Interviewer: The target is aspartate 1-decarboxylase, a bacterial enzyme that makes beta-alanine. Its sequence: MLRAFLRSKIHRATVTHVDVEYEGSLSLDEDLMTAAGLWPFERIDVWNVSNGERFSTYIIRGEKGSRQVGVYGAAGRKVKVGDIIIIAAYAYLEDDEVEFFTPKIVLMEEGNRIGRVK

The starting binder is a nanobody, numbered sequentially rather than by an antibody scheme: EVQLAESGGGLVEPGGSLRLSCAASGRTSLLNDMGWGRQAPGKQRELVATITFFGKTDYVDSVKGRFTISRDNAKNTVYLQMNSLKPEDTAVYYCNARLLFPFGRTEESWGQGTQVTVSS

Computed backbone of the complex, before any changes:
Amino acid sequence: MLRAFLRSKIHRATVTHVDVEYEGSLSLDEDLMTAAGLWPFERIDVWNVSNGERFSTYIIRGEKGSRQVGVYGAAGRKVKVGDIIIIAAYAYLEDDEVEFFTPKIVLMEEGNRIGRVK
Amino acid sequence: EVQLAESGGGLVEPGGSLRLSCAASGRTSLLNDMGWGRQAPGKQRELVATITFFGKTDYVDSVKGRFTISRDNAKNTVYLQMNSLKPEDTAVYYCNARLLFPFGRTEESWGQGTQVTVSS
């Protein structure tokens, strides 16, 4: 039986760029993607701590080192620049995979610096 | 796409102060890092102060301790407080913005410039 488990989470990132008129979805600094084990076009769920909105989207690659968390297109109506968000990705696991599976969790610091990775 | 408008230049005596402002308009959702450059007669334009989206600043050695860059992200405005001005600071000062597009593409934008003259 496959069950969905948290695979990766970026905890409390700050939204830096928003534009509903551009194509895209959630653009993420490549360094953040690497720290979280996230890939371009991977599906993510986003939870907006600042306003309570939740939405699903996909990742697009942002400029390395920019500390960008950009939200484009329709998803931009769910956020404002400066909002605090949580980004989560899931994996589907068989029962025999669960015991050895550990999600990757990235705790953000001020200015979208990567804090603790666990 | 993004327009940068500088103000606050002028004539000032050595040791004086000026405060430059730069307002961005247009597609300001693209603004990322901002800064100030200057071009003295017969010289190449040089960045003298930069500020990241999150407020981290950097300065060239010739202005450290005398110039302070700041920004107001809500107003899309960057400021340069220039103190203890010297004749060597005489230049056209240009606002600079680094534009950050979806998919990691970047561009640089410059304003039209404002003259700063430090003279007796």

Where is the site?

Designer: It spans strands and loops, around target residues T16 to S27, I60 to Y72 and G111 to R113. All structures and binding outcomes here are predictions from modeled interfaces, not measurements.

Interviewer: Would the binder mutation P102→L, in CDR3, help or hurt?

Designer: Hurt badly, by prediction. Proline nestles against target Y22 and Y72, whereas the leucine candidate cannot be placed reliably. The rigid ring may also shape the loop.

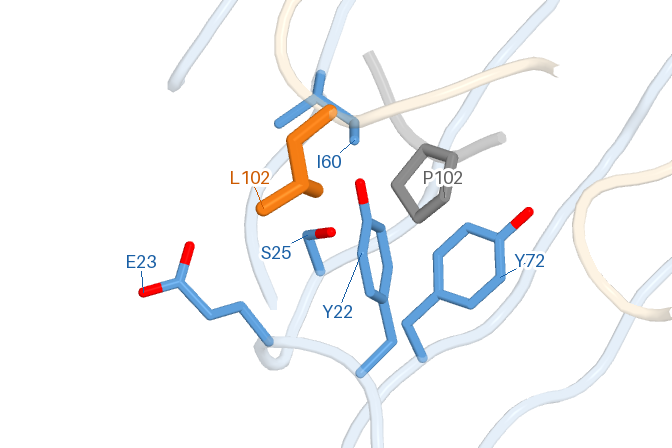
P102→L near target Y22 and Y72, with the old side chain gray, the new orange and target residues blue. In every panel, a dashed line is a polar contact in that particular model; only those that persist from model to model count as bonds in the text.

Interviewer: True or false: R98→S, in CDR3, binds about as well as the starting design.

Designer: False; predicted binding is worse. Arginine forms a salt bridge with target E63, which short, neutral serine cannot reproduce. The new pose is uncertain.

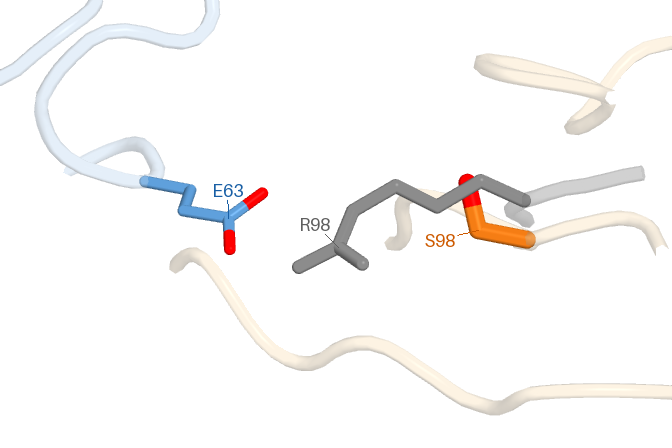
R98→S with target E63.

Interviewer: How would F103→M, in CDR3, change engagement?

Designer: It greatly weakens predicted engagement. Phenylalanine rests on target G24 and I60. Methionine yields no dependable pose, perhaps because this surface prefers a flat ring.

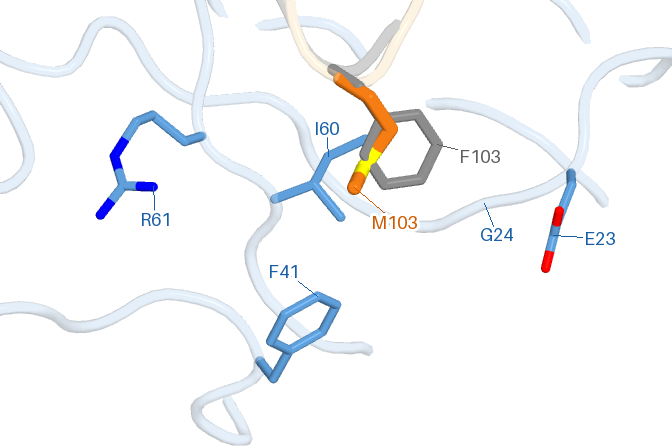
F103→M near target G24 and I60.

Interviewer: Would F101→R, in the same loop, help or hurt?

Designer: It is expected to hurt severely. Phenylalanine lies against target Y22, and a flexible, charged replacement may suit that spot poorly. No convincing pose emerges.

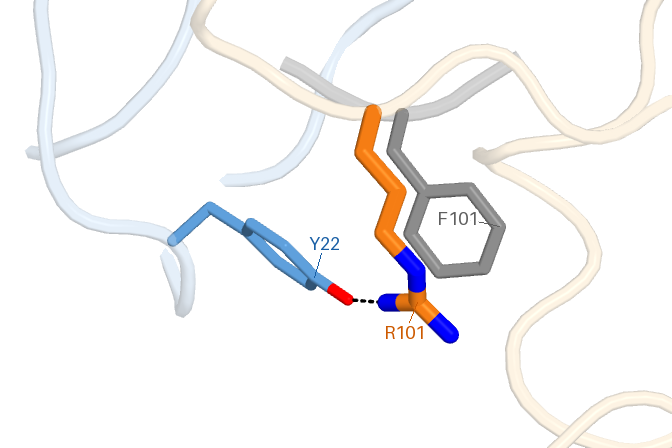
F101→R with target Y22.

Interviewer: Suppose I claim that F54→T in CDR2, with G104→F and T106→Y in CDR3, makes no difference.

Designer: Predicted binding is worse. Originally, F54 contacts target T16, R67, G111 and N112, G104 hydrogen-bonds backbone to backbone with target R61, and T106 grazes target E63. With three mutations and an unresolved pose, I cannot assign blame.

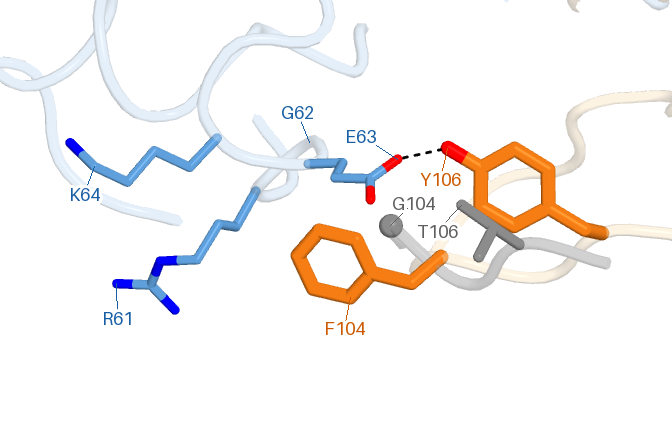
G104→F and T106→Y near target R61, G62 and E63.

Interviewer: What does F53→L, in CDR2, do to engagement?

Designer: It strengthens predicted engagement, and this becomes the best design so far. Both side chains touch target T16, so the contacts do not explain the gain.

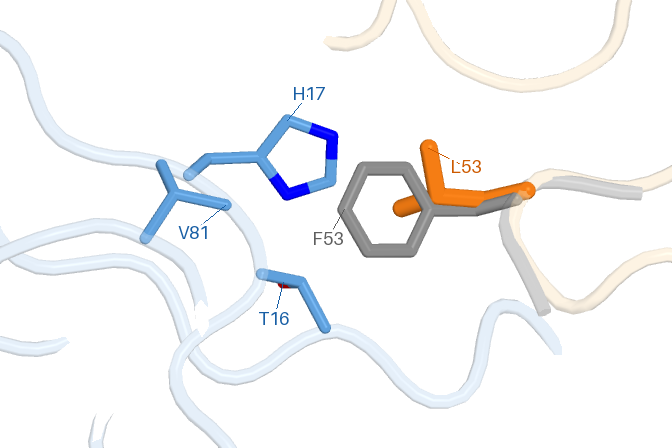
F53→L near target T16, H17 and V81.

Interviewer: On that background, would R105→G in CDR3 help or hurt?

Designer: The model says help, so it stays. Arginine has no stable partner, while glycine's backbone hydrogen-bonds to target E63. Binder L100 gains contact with target S66, and binder F101 and P102 gain backbone hydrogen bonds to target Q68 and S27, although F101 leaves target Y22. Glycine probably lets the loop settle differently.

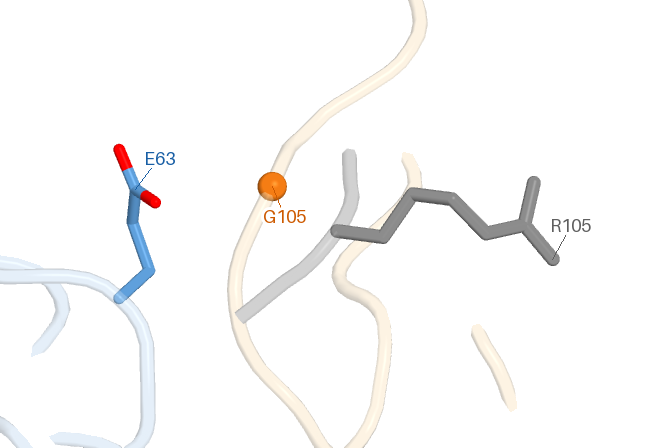
R105→G with target E63.

Interviewer: True or false: K56→D, in CDR2, ties with the best design so far.

Designer: False; predicted binding is better, and it carries forward. Lysine makes no lasting contact, but aspartate forms salt bridges with target R67 and R113, a natural charge match. Binder F54 also settles against R67.

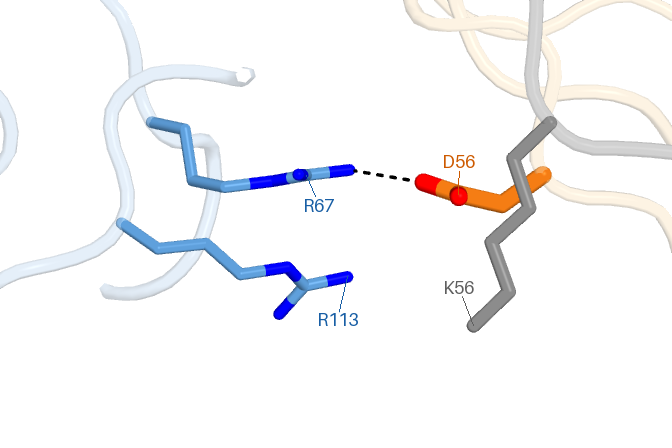
K56→D with target R67 and R113.

Interviewer: How would S29→T in CDR1, T52→S in CDR2 and F103→Y together change engagement?

Designer: They strengthen it in the model, and all three are kept. Binder position 29 retains its hydrogen bond and packing with target D19, and 52 still only brushes target R67. Tyrosine keeps phenylalanine's contact with target I60 and adds packing and a hydrogen bond with target E23. That could contribute, but its effect is not isolated.

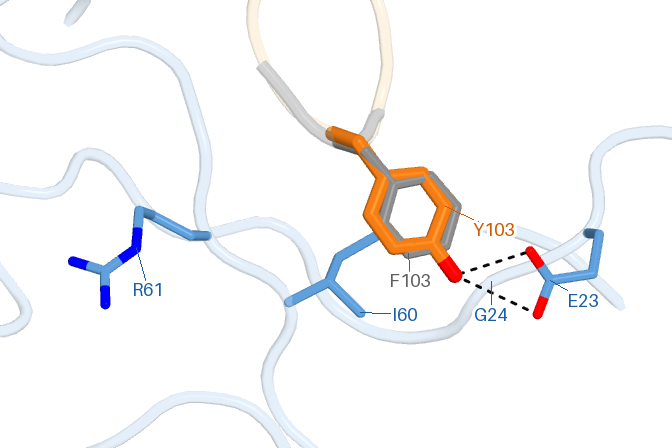
F103→Y near target E23 and I60.

Interviewer: Would G105→N help or hurt?

Designer: Hurt, by prediction. The backbone bond to target E63 disappears, as do the contacts of binder L100 with target S66 and binder F101 with target Q68. Binder R98 regains E63 and F101 regains target Y22, apparently without compensating. A side chain here seems to disfavor the arrangement glycine allows.

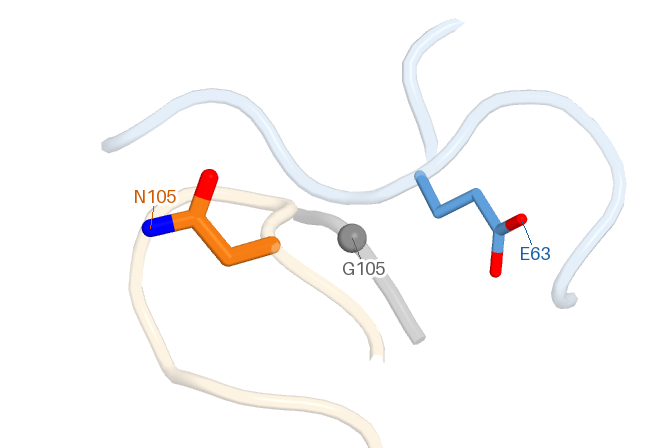
G105→N with target E63.

Interviewer: True or false: L30→Y in CDR1, D56→Y and L100→P in CDR3 leave binding about the same.

Designer: False; computed binding is far worse, with no trustworthy pose. In the best design so far, L30 touches target Y22, D56 pairs with both target arginines, and L100 lies against target E63, S66 and Q68. Lost charge or a kinked loop could matter, but the effects are inseparable.

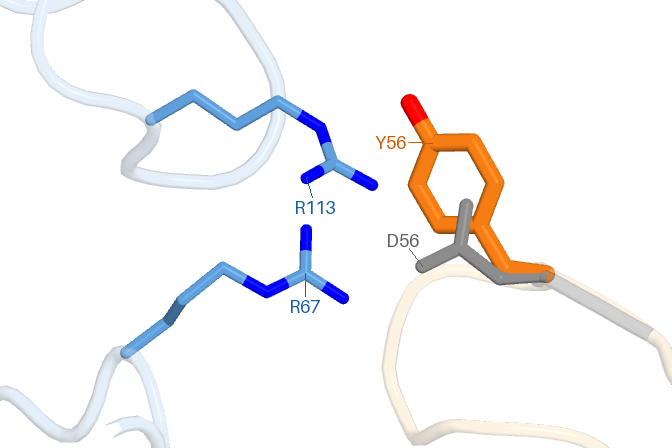
D56→Y near target R67 and R113, with the variant laid onto the earlier design's pose.

Interviewer: How would T29→H, Y103→W and G105→L change engagement?

Designer: They sharply weaken predicted engagement. Histidine preserves the contacts with target D19. Tryptophan keeps target I60 and reaches target F41 but gives up target E23. Leucine loses the backbone bond to target E63, and the loop's contacts with target S66 and Q68 suffer as with asparagine. No single mutation can be blamed.

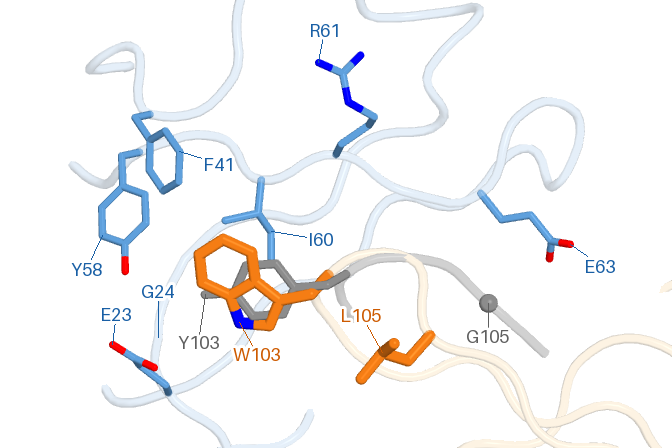
Y103→W and G105→L near target E23, F41, I60 and E63.

Interviewer: Would F54→G alone help or hurt?

Designer: It is predicted to hurt greatly. Glycine gives up the ring's packing on target T16, R67, G111 and N112, and binder D56 loses its bridge to target R113. The ring may also help position that aspartate.

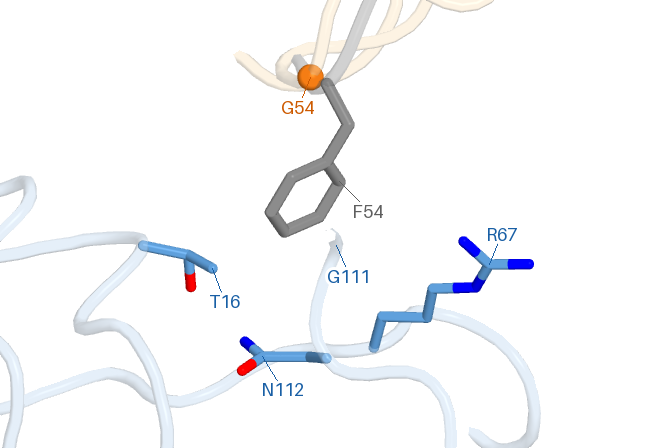
F54→G near target T16, R67, G111 and N112.

Interviewer: True or false: F54→M matches the best design so far.

Designer: False; modeled binding is worse. Methionine keeps target R67, G111 and N112 but misses target T16, which binder L53 picks up. A flexible hydrophobic chain seems only a partial substitute for the ring.

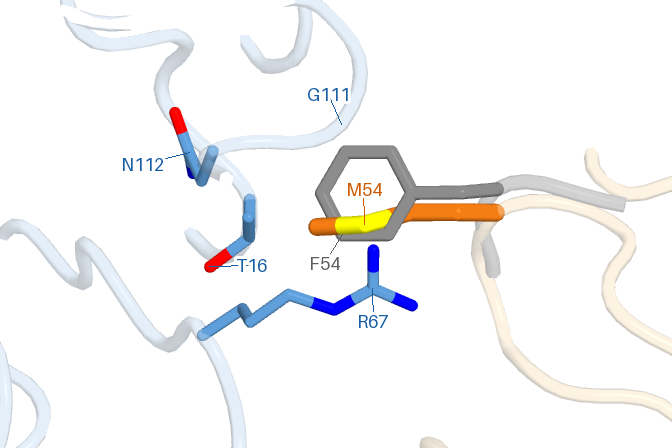
F54→M near target T16, R67, G111 and N112.

Interviewer: What does G104→A do to engagement?

Designer: It weakens predicted engagement. Glycine skims target R61, G62 and E63, while alanine holds no steady contact. Binder R27 and L30 lose their packing on target Y22, and binder L53 leaves target H17, despite some gains elsewhere in CDR3. One methyl group may shift how the whole binder sits.

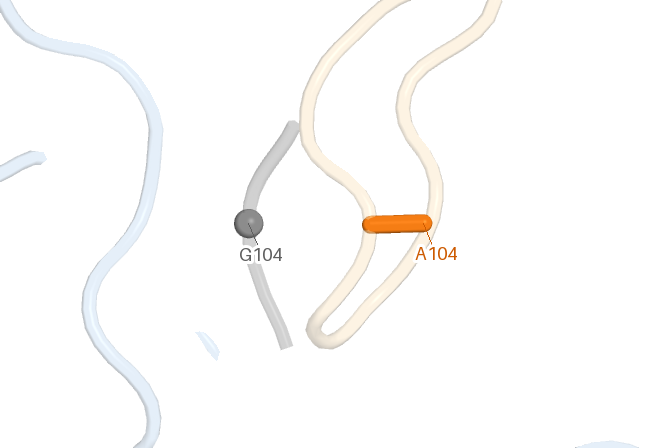
G104→A, with the old binder laid onto the new pose and no target residue close enough to draw.

Interviewer: Would L31→I in CDR1, with L53→F and G105→N, help or hurt?

Designer: Hurt, the model says. Position 31's backbone bond to target H17 fades to a light touch, 53 moves from H17 to target T16 and V81, and 105 loses target E63. Binder T29 also slips from target D19 to V18 and V81. G105→N is unfavorable alone, but the others' shares are unclear.

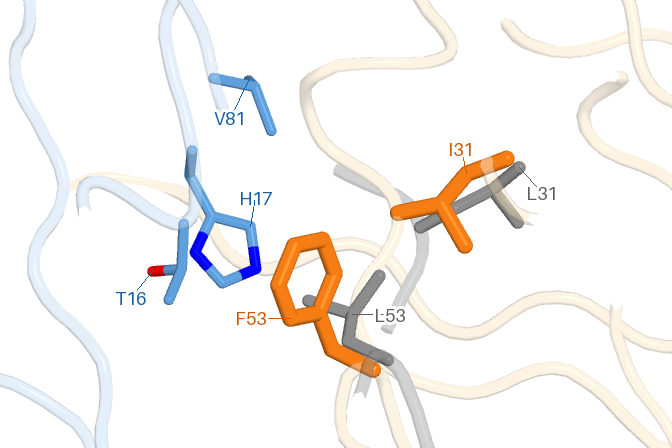
L53→F and L31→I near target T16, H17 and V81.

Interviewer: True or false: F54→Y binds about as well as the best design so far.

Designer: False; predicted binding is worse. Tyrosine retains target T16, R67 and G111 but loses N112. Binder L53 leaves target H17, and binder D56 loses target R113. The added hydroxyl may disturb a close fit.

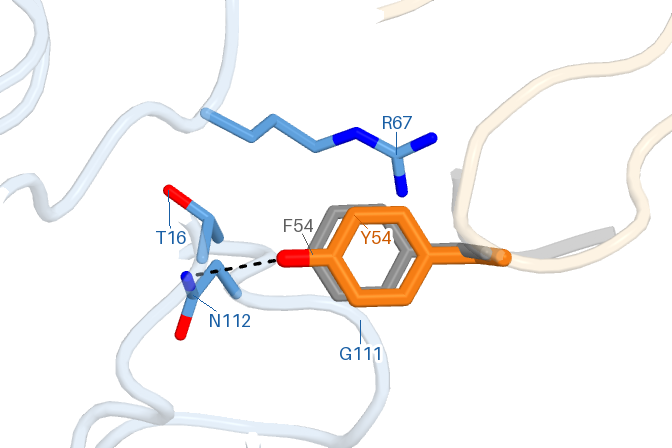
F54→Y near target T16, R67, G111 and N112.

Interviewer: Which candidate is best overall?

Designer: The one carrying S29→T, T52→S, F53→L, K56→D, F103→Y and R105→G. It is predicted to bind far better than the start, with a confidently modeled interface. Its sequence: EVQLAESGGGLVEPGGSLRLSCAASGRTTLLNDMGWGRQAPGKQRELVATISLFGDTDYVDSVKGRFTISRDNAKNTVYLQMNSLKPEDTAVYYCNARLLFPYGGTEESWGQGTQVTVSS

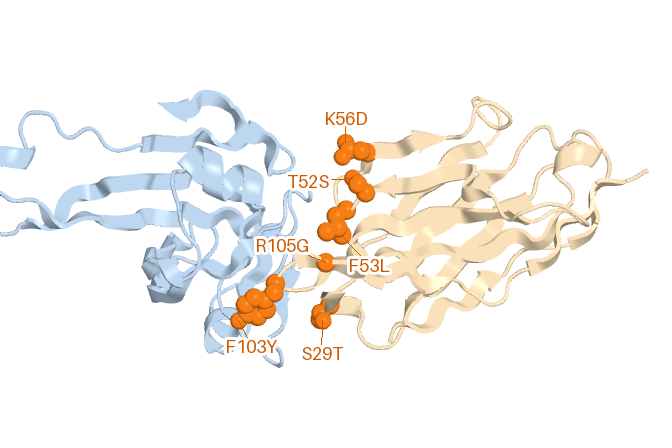
The final complex, with the target pale blue, the binder pale orange and side chains differing from the start as orange spheres.

Interviewer: What does this target want from a binder?

Designer: In CDR2, the predictions favor leucine at 53 against target H17, phenylalanine at 54 between target T16, R67, G111 and N112, and aspartate at 56 facing target R67 and R113.

In CDR3, they favor proline at 102 against target Y22 and Y72, an aromatic ring at 103 on target I60, with tyrosine also reaching target E23, and glycines at 104 and 105, the latter bonding to target E63. R98 and F101 are worth keeping, though they are tested only in the starting design. The binder's CDR1 adds contacts with target H17, D19 and Y22, but its preferences are less certain because it never changes alone.

The predictions argue against side chains at 104 or 105, lysine beside the target's arginine pair, and replacing F54, even with tyrosine.